Reading a nanobody interface with a ribonuclease P protein

The target is the ribonuclease P protein component from the Patescibacteria group: MLPKENRLRLDKDIKTLFAKGKGVFGVICGIKYRSNHLSVSRFAVVVGIKVSKKAVVRNRLRRQIRAMLRQELEHFRPGYDLMILVRPAAVNQTRDEIQTDLLKNLKKTPVL

The starting nanobody is: QVQLQESGGGLVQAGGSLRLSCAASGTNFEDDYFGWYRQAPGKEREFVAAIIDVDVTFYADSVKGRFTISRDNAKNTVYLQMNSLKPEDTAVYYCAVDVPNERTRVYEHYWGQGTQVTVSS

The two are predicted to dock like this:
């Protein structure tokens, strides 16, 4: 689970990510990101109904991806807000496949 | 070629309603992320609402409870239903889209031309 200071609150902090944020993506996930002018980086994980109609599956994917982010947290540069956009292909992937895709795409952002 | 066409703007009395439409072409509509933004004279463009998939929506605090973003994948169209309009809502409203480019692996951001909404007191 991510520490509270590393949690992006989408209802309060979303407004500039869609207008002025940058984005990269892989097969499993996309990443929208932007400078936040804080001493930490913050992450949100978004799983829409196209990924799965089952809430238990969506919640499992959120937990898995948050754990991957937690595991790498000491390697992230501060000062960025990032939204991890889970794509439908994630449902059929192992934890390792998801982690590989996530880290590959995070390395294309300034946070790694 | 990605194109966004906004419509539905106009002049309306305070307390009234308008429904904005944004027709998208030149993209695989279902994979795209859409938003509405607005710009009042002399101000920076500000976020109004966004929709990811059909069920994940976000709103600026100033419009929560009054505006609703939705999409119709069959018509390749995104909507903004604006109720209880106030003079402060007067602005040019822009549709925007993030389109995945599979070759470059980046999202490309496109803007429409905008539609004027004027709310008289």
């Amino acid at each position: 689970m991510l520490p509270k200071e590393n949690r992006l609150r989408l209802d309060k902090d979303i407004k500039t990510l869609f207008a002025k944020g940058k984005g990269v993506f892989g097969v499993i996930c996309g990443i929208k990101y932007r400078s936040n002018h804080l001493s930490v980086s913050r992450f949100a994980v978004v799983v829409g109904i196209k990924v799965s109609k089952k809430a238990v599956v969506r919640n499992r994917l959120r937990r898995q991806i948050r754990a991957m982010l937690r595991q790498e947290l000491e390697h992230f540069r501060p000062g960025y807000d990032l939204m991890i956009l889970v794509r439908p292909a994630a449902v059929n992937q192992t934890r390792d496949e998801i982690q590989t895709d996530l880290l590959k795409n995070l390395k294309k952002t300034p946070v790694l | 070629q990605v194109q966004l066409q906004e419509s539905g703007g106009g002049l309306v009395q305070a307390g009234g309603s308008l429904r904005l439409s944004c027709a998208a072409s030149g993209t695989n509509f279902e994979d795209d992320y859409f938003g509405w933004y607005r710009q009042a004279p002399g101000k920076e463009r500000e976020f109004v609402a966004a929709i990811i998939d059909v069920d994940v929506t976000f709103y600026a605090d100033s419009v929560k409870g009054r505006f609703t973003i939705s999409r119709d994948n069959a018509k390749n169209t995104v909507y903004l239903q604006m109720n209880s309009l106030k003079p402060e809502d007067t602005a040019v409203y822009y549709c925007a889209v993030d389109v995945p480019n599979e070759r470059t692996r980046v999202y490309e951001h496109y803007w429409g031309q905008g539609t004027q909404v004027t709310v008289s007191s």

The site spans the target's helical I14 and K15, loop residues F18, A19 and R87, strand residues including G23, F25, K32, V46 and L85, and the G48 to K50 stretch. Numbering runs sequentially along each chain, with no antibody scheme. All structures and outcomes here are computed predictions, and none is measured. Mutations are always the binder's, and they come in groups, so none can be judged alone.

Problem: How does the starting design fare with Y33F, A50W and Y107T?

Solution: It falls far behind in the prediction, with no reliable placement on the target. In the parent, Y33 (CDR1) touches target L85, A50 (CDR2) meets target F18, and Y107 (CDR3) lies against target G23, F25 and K32. Tryptophan may crowd F18, while threonine offers much less surface than tyrosine.

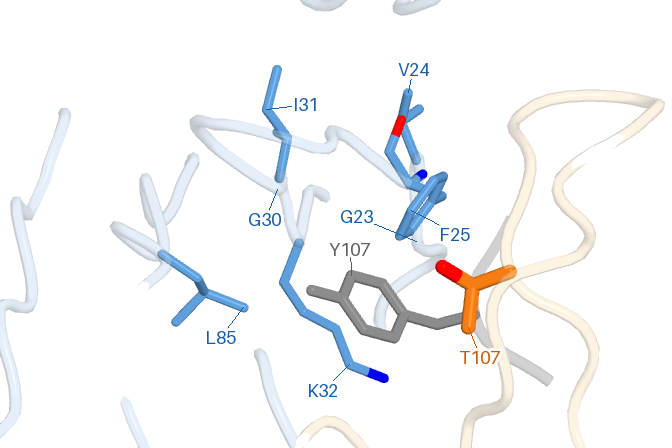
Y107T near target G23, F25 and K32, with the old side chain gray, the new one orange and target residues blue. Throughout, dashed lines are the polar contacts of just the one model drawn; the discussion ignores those that don't recur across predictions.

Problem: What do Y33H, D53H, D55G and D98E do to the starting design?

Solution: They make a far poorer predicted binder, whose position is uncertain. Originally D53 and D55 in CDR2 hydrogen-bond to the target backbone around I49, and D98 in CDR3 forms a salt bridge with target K32. These polar links may depend on aspartate's short reach.

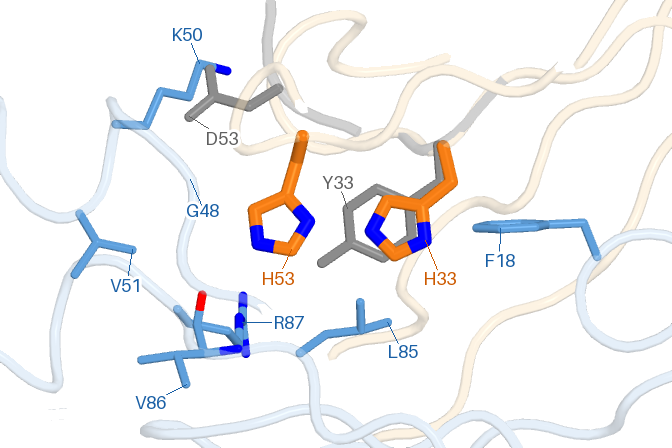
D53H and Y33H, laid onto the earlier pose, near target F18, K50 and L85.

Problem: How do I52M, D53E and R105Y compare with the start?

Solution: This design comes out far behind in the prediction and finds no dependable pose. The original I52 (CDR2) rests on hydrophobic target F18, V46 and M83, and R105 (CDR3) pairs backbones with target F25. Glutamate keeps the charge of D53 but may overshoot its partners.

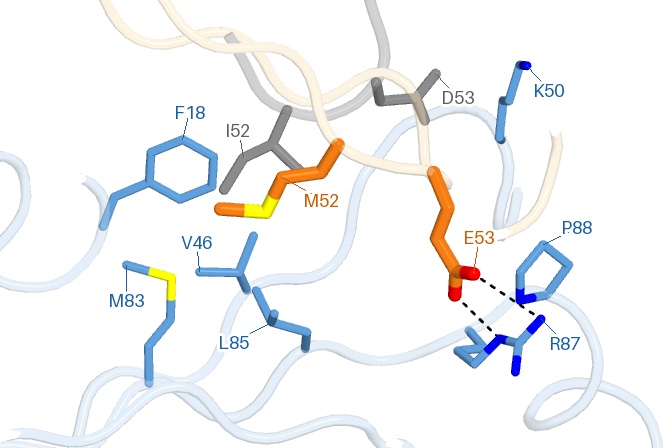
I52M and D53E near target F18, V46, K50 and M83.

Problem: What follows from P100M, R105G, V106E and Y107W, all in CDR3?

Solution: The design is a poorer predicted binder than the start. M100 still touches target F25, and position 106 stays peripheral. G105 keeps the backbone bond to F25 but loses the packing, while W107 loses both F25 and the backbone bond to target G23. A looser hold on this strand may explain the drop.

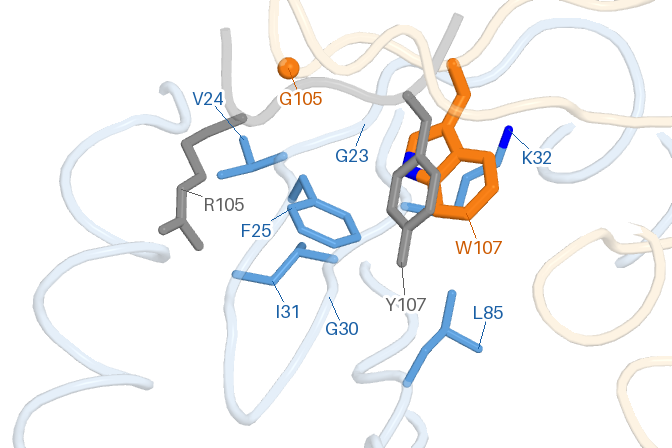
Y107W and R105G near target G23, F25 and K32.

Problem: Where do Y33R, D53L and R105P leave the starting design?

Solution: Far behind in the prediction, without a trustworthy pose. Leucine cannot make side-chain hydrogen bonds to target I49 and K50, proline lacks a backbone NH for pairing with target F25, and arginine brings charge toward hydrophobic target L85. Any of these could contribute.

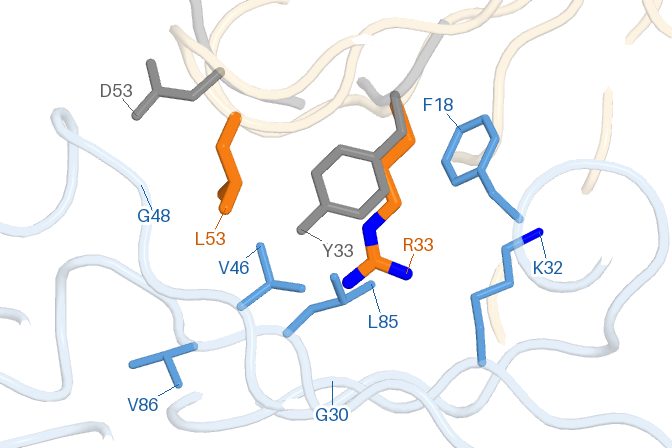
D53L and Y33R near target F18, G48 and L85.

Problem: How does the start respond to E30W, A50V, E102R and R105W?

Solution: It comes out ahead in the prediction, and this design becomes the running best. W105 keeps the backbone bond to target F25, covers F25 and G26, and removes a positive charge near target R87, plausibly a favorable exchange. V50 still meets target F18, and binder D31 gains a salt bridge to R87. There are apparent costs too: W30 only grazes target K50 where E30 made a hydrogen bond, and R102 replaces a salt bridge to R87 with a like charge.

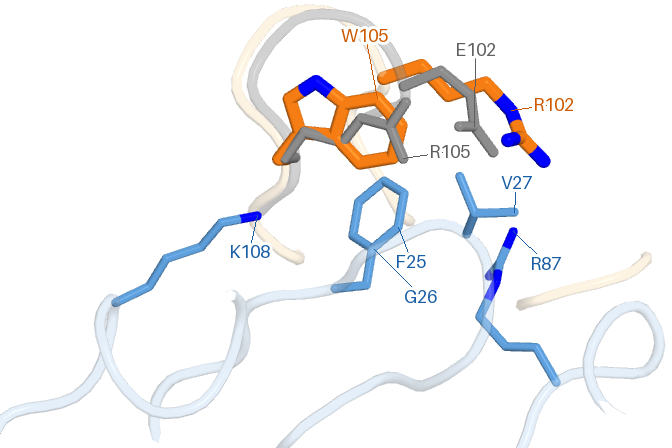
R105W and E102R near target F25, G26 and R87.

Problem: What happens when the running best takes F58H, P100R and V106L?

Solution: Predicted binding is far poorer, and the pose is unresolved. F58 (CDR2) had covered target L10, D11 and I14, and P100 had touched target F25. More polar replacements may suit these largely hydrophobic contacts badly.

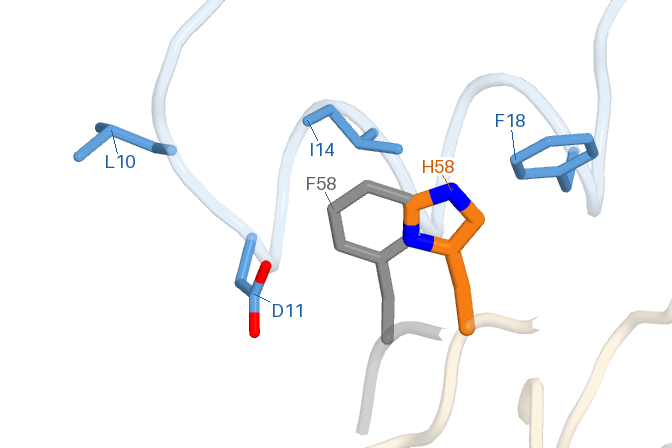
F58H near target L10, D11, I14 and F18.

Problem: How do D53W, V56F and W105G fare against the running best?

Solution: They come out behind in the prediction. W53 moves to target L85 and V86, abandoning the hydrogen bonds to target I49 and K50. F56 still meets target V46, but G105 retains only its backbone bond to target F25. The new packing apparently fails to repay these losses.

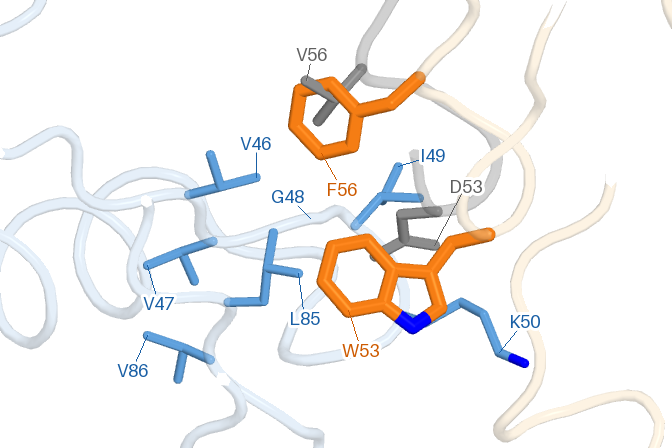
D53W and V56F near target V46, I49, K50 and L85.

Problem: What do Y33I, V54I and V106E do to the running best?

Solution: They give a better predicted binder, and all are carried forward. In CDR2, I54 packs against target I49 and K50, which valine scarcely reached, so the added carbon may help. I33 keeps target F18 while giving up tyrosine's contacts with target M83 and L85. E106 remains at the margin.

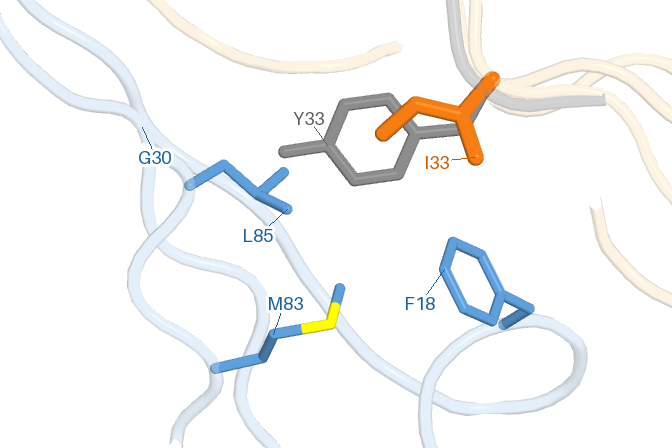
Y33I near target F18, M83 and L85.

Problem: How does the running best fare with D55N, F58I and R102T?

Solution: In the prediction it slips behind. N55 keeps the hydrogen bond to target I49 but loses target G48, I58 loses target D11, and binder I54 lets go of I49. T102 removes the like charge near target R87, yet any relief seems outweighed by thinner CDR2 packing.

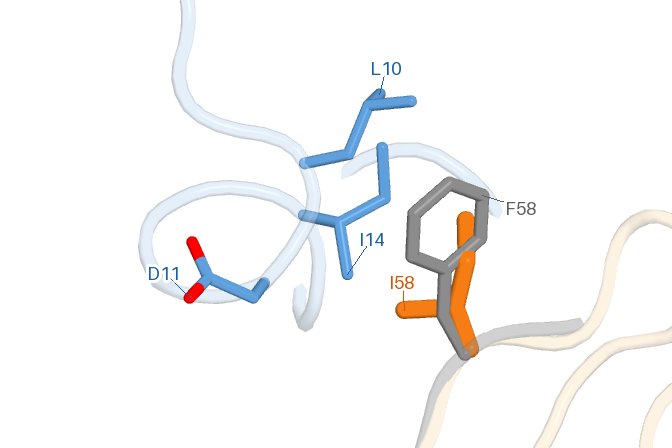
F58I near target L10, D11 and I14.

Problem: What is the effect of D53S, D98Q and Y107F?

Solution: The design lands far behind the running best in the prediction. S53 loses the hydrogen bonds to target I49 and K50, Q98 trades the salt bridge with target K32 for hydrogen bonds, and F107 loses the backbone bond to target G23. Framework Y37 also releases target F18 and A19. These similar-looking replacements seem to loosen several anchors at once.

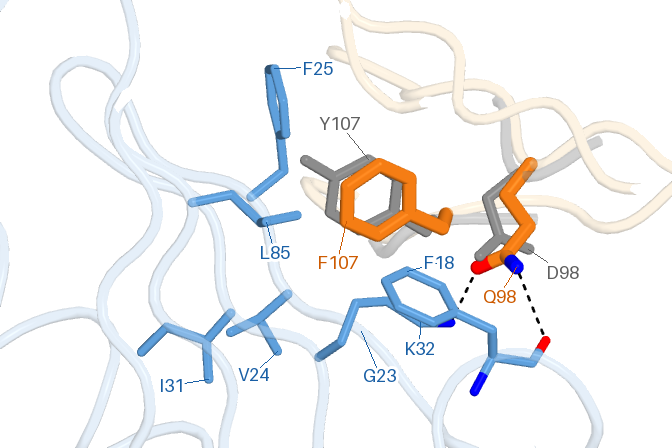
Y107F and D98Q near target F18, G23, F25 and K32.

Problem: How do D55E, P100V, N101D and R102M compare?

Solution: They yield a far poorer predicted binder with no settled placement. Before, D55 bonded to the target I49 backbone, P100 and R102 leaned on target F25, and N101 brushed it. The longer glutamate might misfit, but the contacts do not identify a cause.

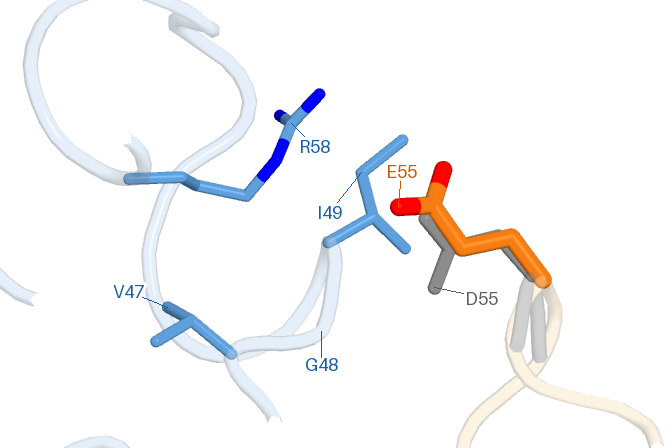
D55E near target V47, G48, I49 and R58.

Problem: What comes of D53G, D55Y and F58W?

Solution: The prediction puts this design far behind. G53 has no lasting contact and Y55 merely rests on target I49, so both aspartates' hydrogen bonds vanish. W58 shifts from target L10 and D11 toward target F18 and M83. A new salt bridge from binder D61 to target K15 does not appear to compensate.

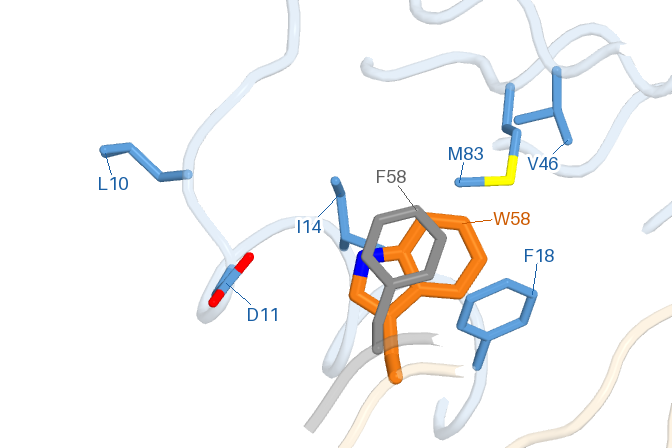
F58W near target L10, I14, F18 and M83.

Problem: How does the running best respond to I33L, P100M and R103E?

Solution: It comes out ahead in the prediction, and these mutations are kept. L33 still meets target F18, while M100 extends from target F25 to R87. Binder I52 gains target V46, and binder H109 gains target A19. Position 103 makes no stable contact before or after, though an acid may suit this basic target. P100M also appeared in a poorer design, so its company seems to matter.

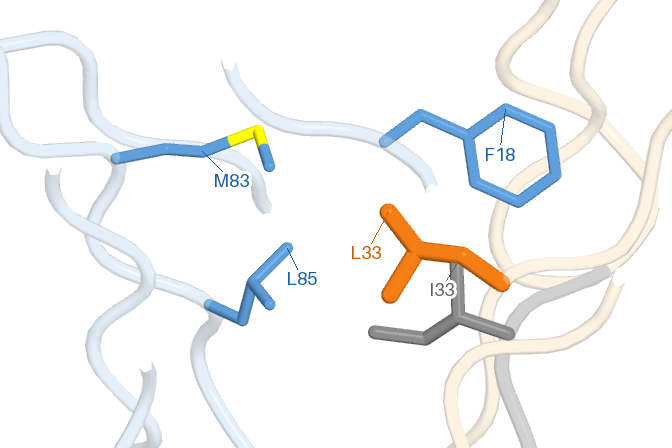
I33L near target F18, M83 and L85.

Problem: What do W30E, L33I and V50A do?

Solution: Restoring these earlier residues gives a poorer predicted binder. E30 swaps packing against target K50 for a backbone hydrogen bond, and I33 retains target F18. A50 no longer reaches target I14 or F18, suggesting that valine fills useful space.

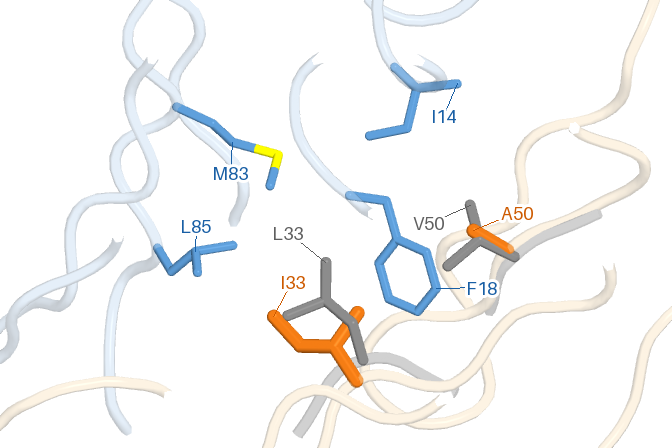
L33I and V50A near target I14, F18, M83 and L85.

Problem: How do D31E, L33I and D55F fare?

Solution: They fall far behind in the prediction, and the binder cannot be placed with confidence. In the running best, D31 (CDR1) forms salt bridges with target K50 and R87, which a longer acid might disturb. Phenylalanine also cannot reproduce an aspartate's hydrogen bond to target I49.

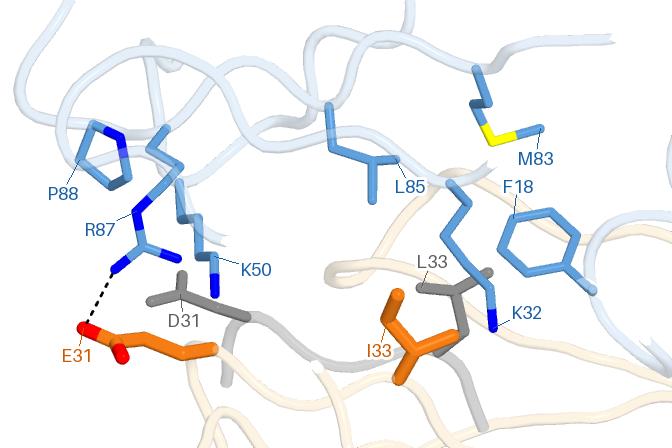
D31E and L33I near target F18, K50 and R87.

Problem: What follows from G35A, I54S, D98G and R102Q?

Solution: This is a far poorer predicted binder, and its pose shifts. A35 (CDR1) gains packing on target F18, but S54 loses target I49 and Q102 loses target F25. G98 gives up both the salt bridge to target K32 and the hydrogen bond to target A19, which may have held the binder in register.

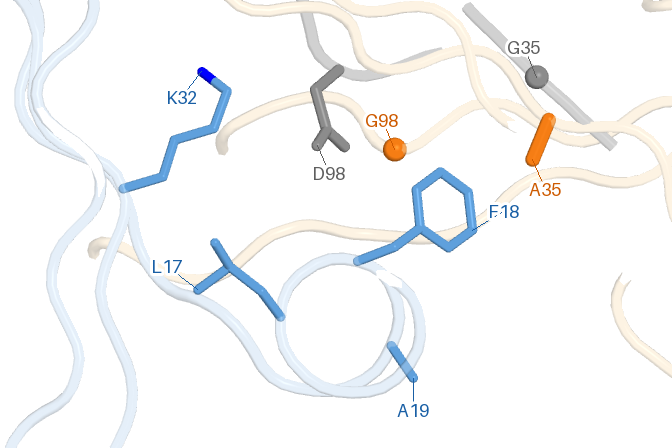
D98G and G35A near target F18, A19 and K32.

Problem: How does the running best fare with F34G, D53E and E106D?

Solution: It drops far behind in the prediction, with no credible pose. F34 and E106 hardly touch the target, whereas D53 bonds to target I49 and K50. The longer acid may disrupt those bonds, or glycine at 34 may weaken the nanobody's own core.

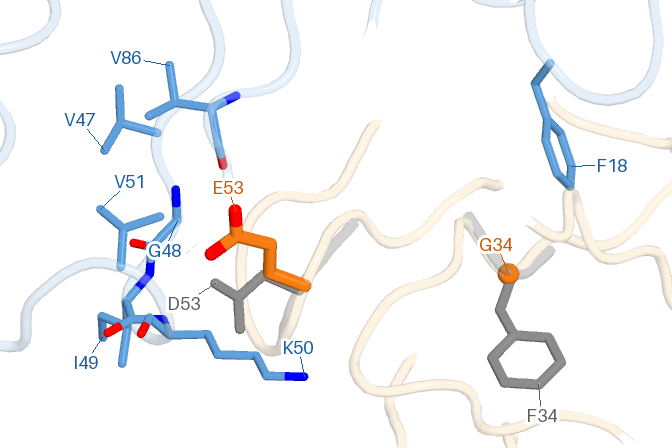
D53E and F34G, laid onto the earlier pose, near target F18, I49 and K50.

Problem: What is the result of I52Y, D98F and M100L?

Solution: The design is a far poorer predicted binder, and its docking is uncertain. Tyrosine may be too bulky where I52 meets target V46 and L85, and phenylalanine cannot form the salt bridge to target K32. Leucine may not match the reach of M100 to target F25 and R87.

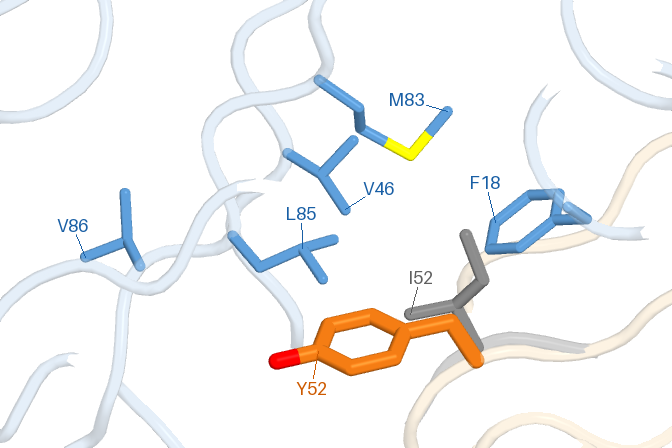
I52Y near target F18, V46, M83 and L85.

The best design overall carries E30W, Y33L, A50V, V54I, P100M, E102R, R103E, R105W and V106E. It is a far better predicted binder than the start, with a confidently modelled interface.

Its sequence is: QVQLQESGGGLVQAGGSLRLSCAASGTNFWDDLFGWYRQAPGKEREFVAVIIDIDVTFYADSVKGRFTISRDNAKNTVYLQMNSLKPEDTAVYYCAVDVMNRETWEYEHYWGQGTQVTVSS

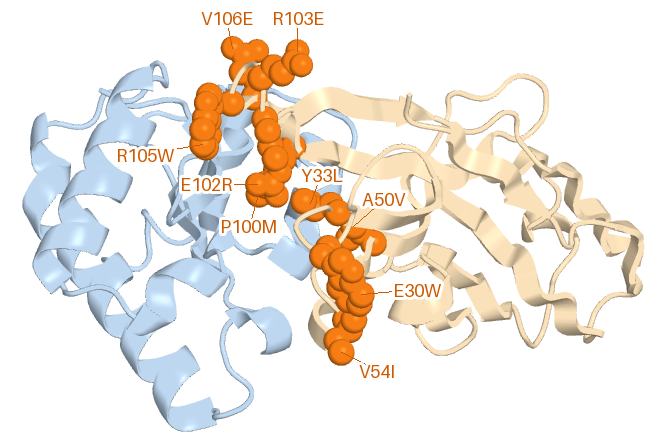
The final complex, with the target pale blue, the binder pale orange and side chains that differ from the start as orange spheres.

The predictions favor short acids at key polar positions: binder D53 and D55 for the target backbone around I49, D98 for target K32, and D31 for target K50 and R87. Every design replacing one of these falls behind, even with glutamate, although other mutations always accompany the change.

They also favor moderate aliphatic side chains, with binder L33 and V50 at target F18, I52 at target V46, and I54 at target I49. Binder Y37, F47 and F58 supply aromatic cover from target L10 to F18. Along the target's G23 to F25 strand, the favored arrangement is backbone pairing and broad packing from binder W105 and Y107, with M100 alongside. The changes to avoid, judging by these grouped predictions, are altering the aspartates, forcing large rings into positions 50 to 56, and stripping side chains from around target F25.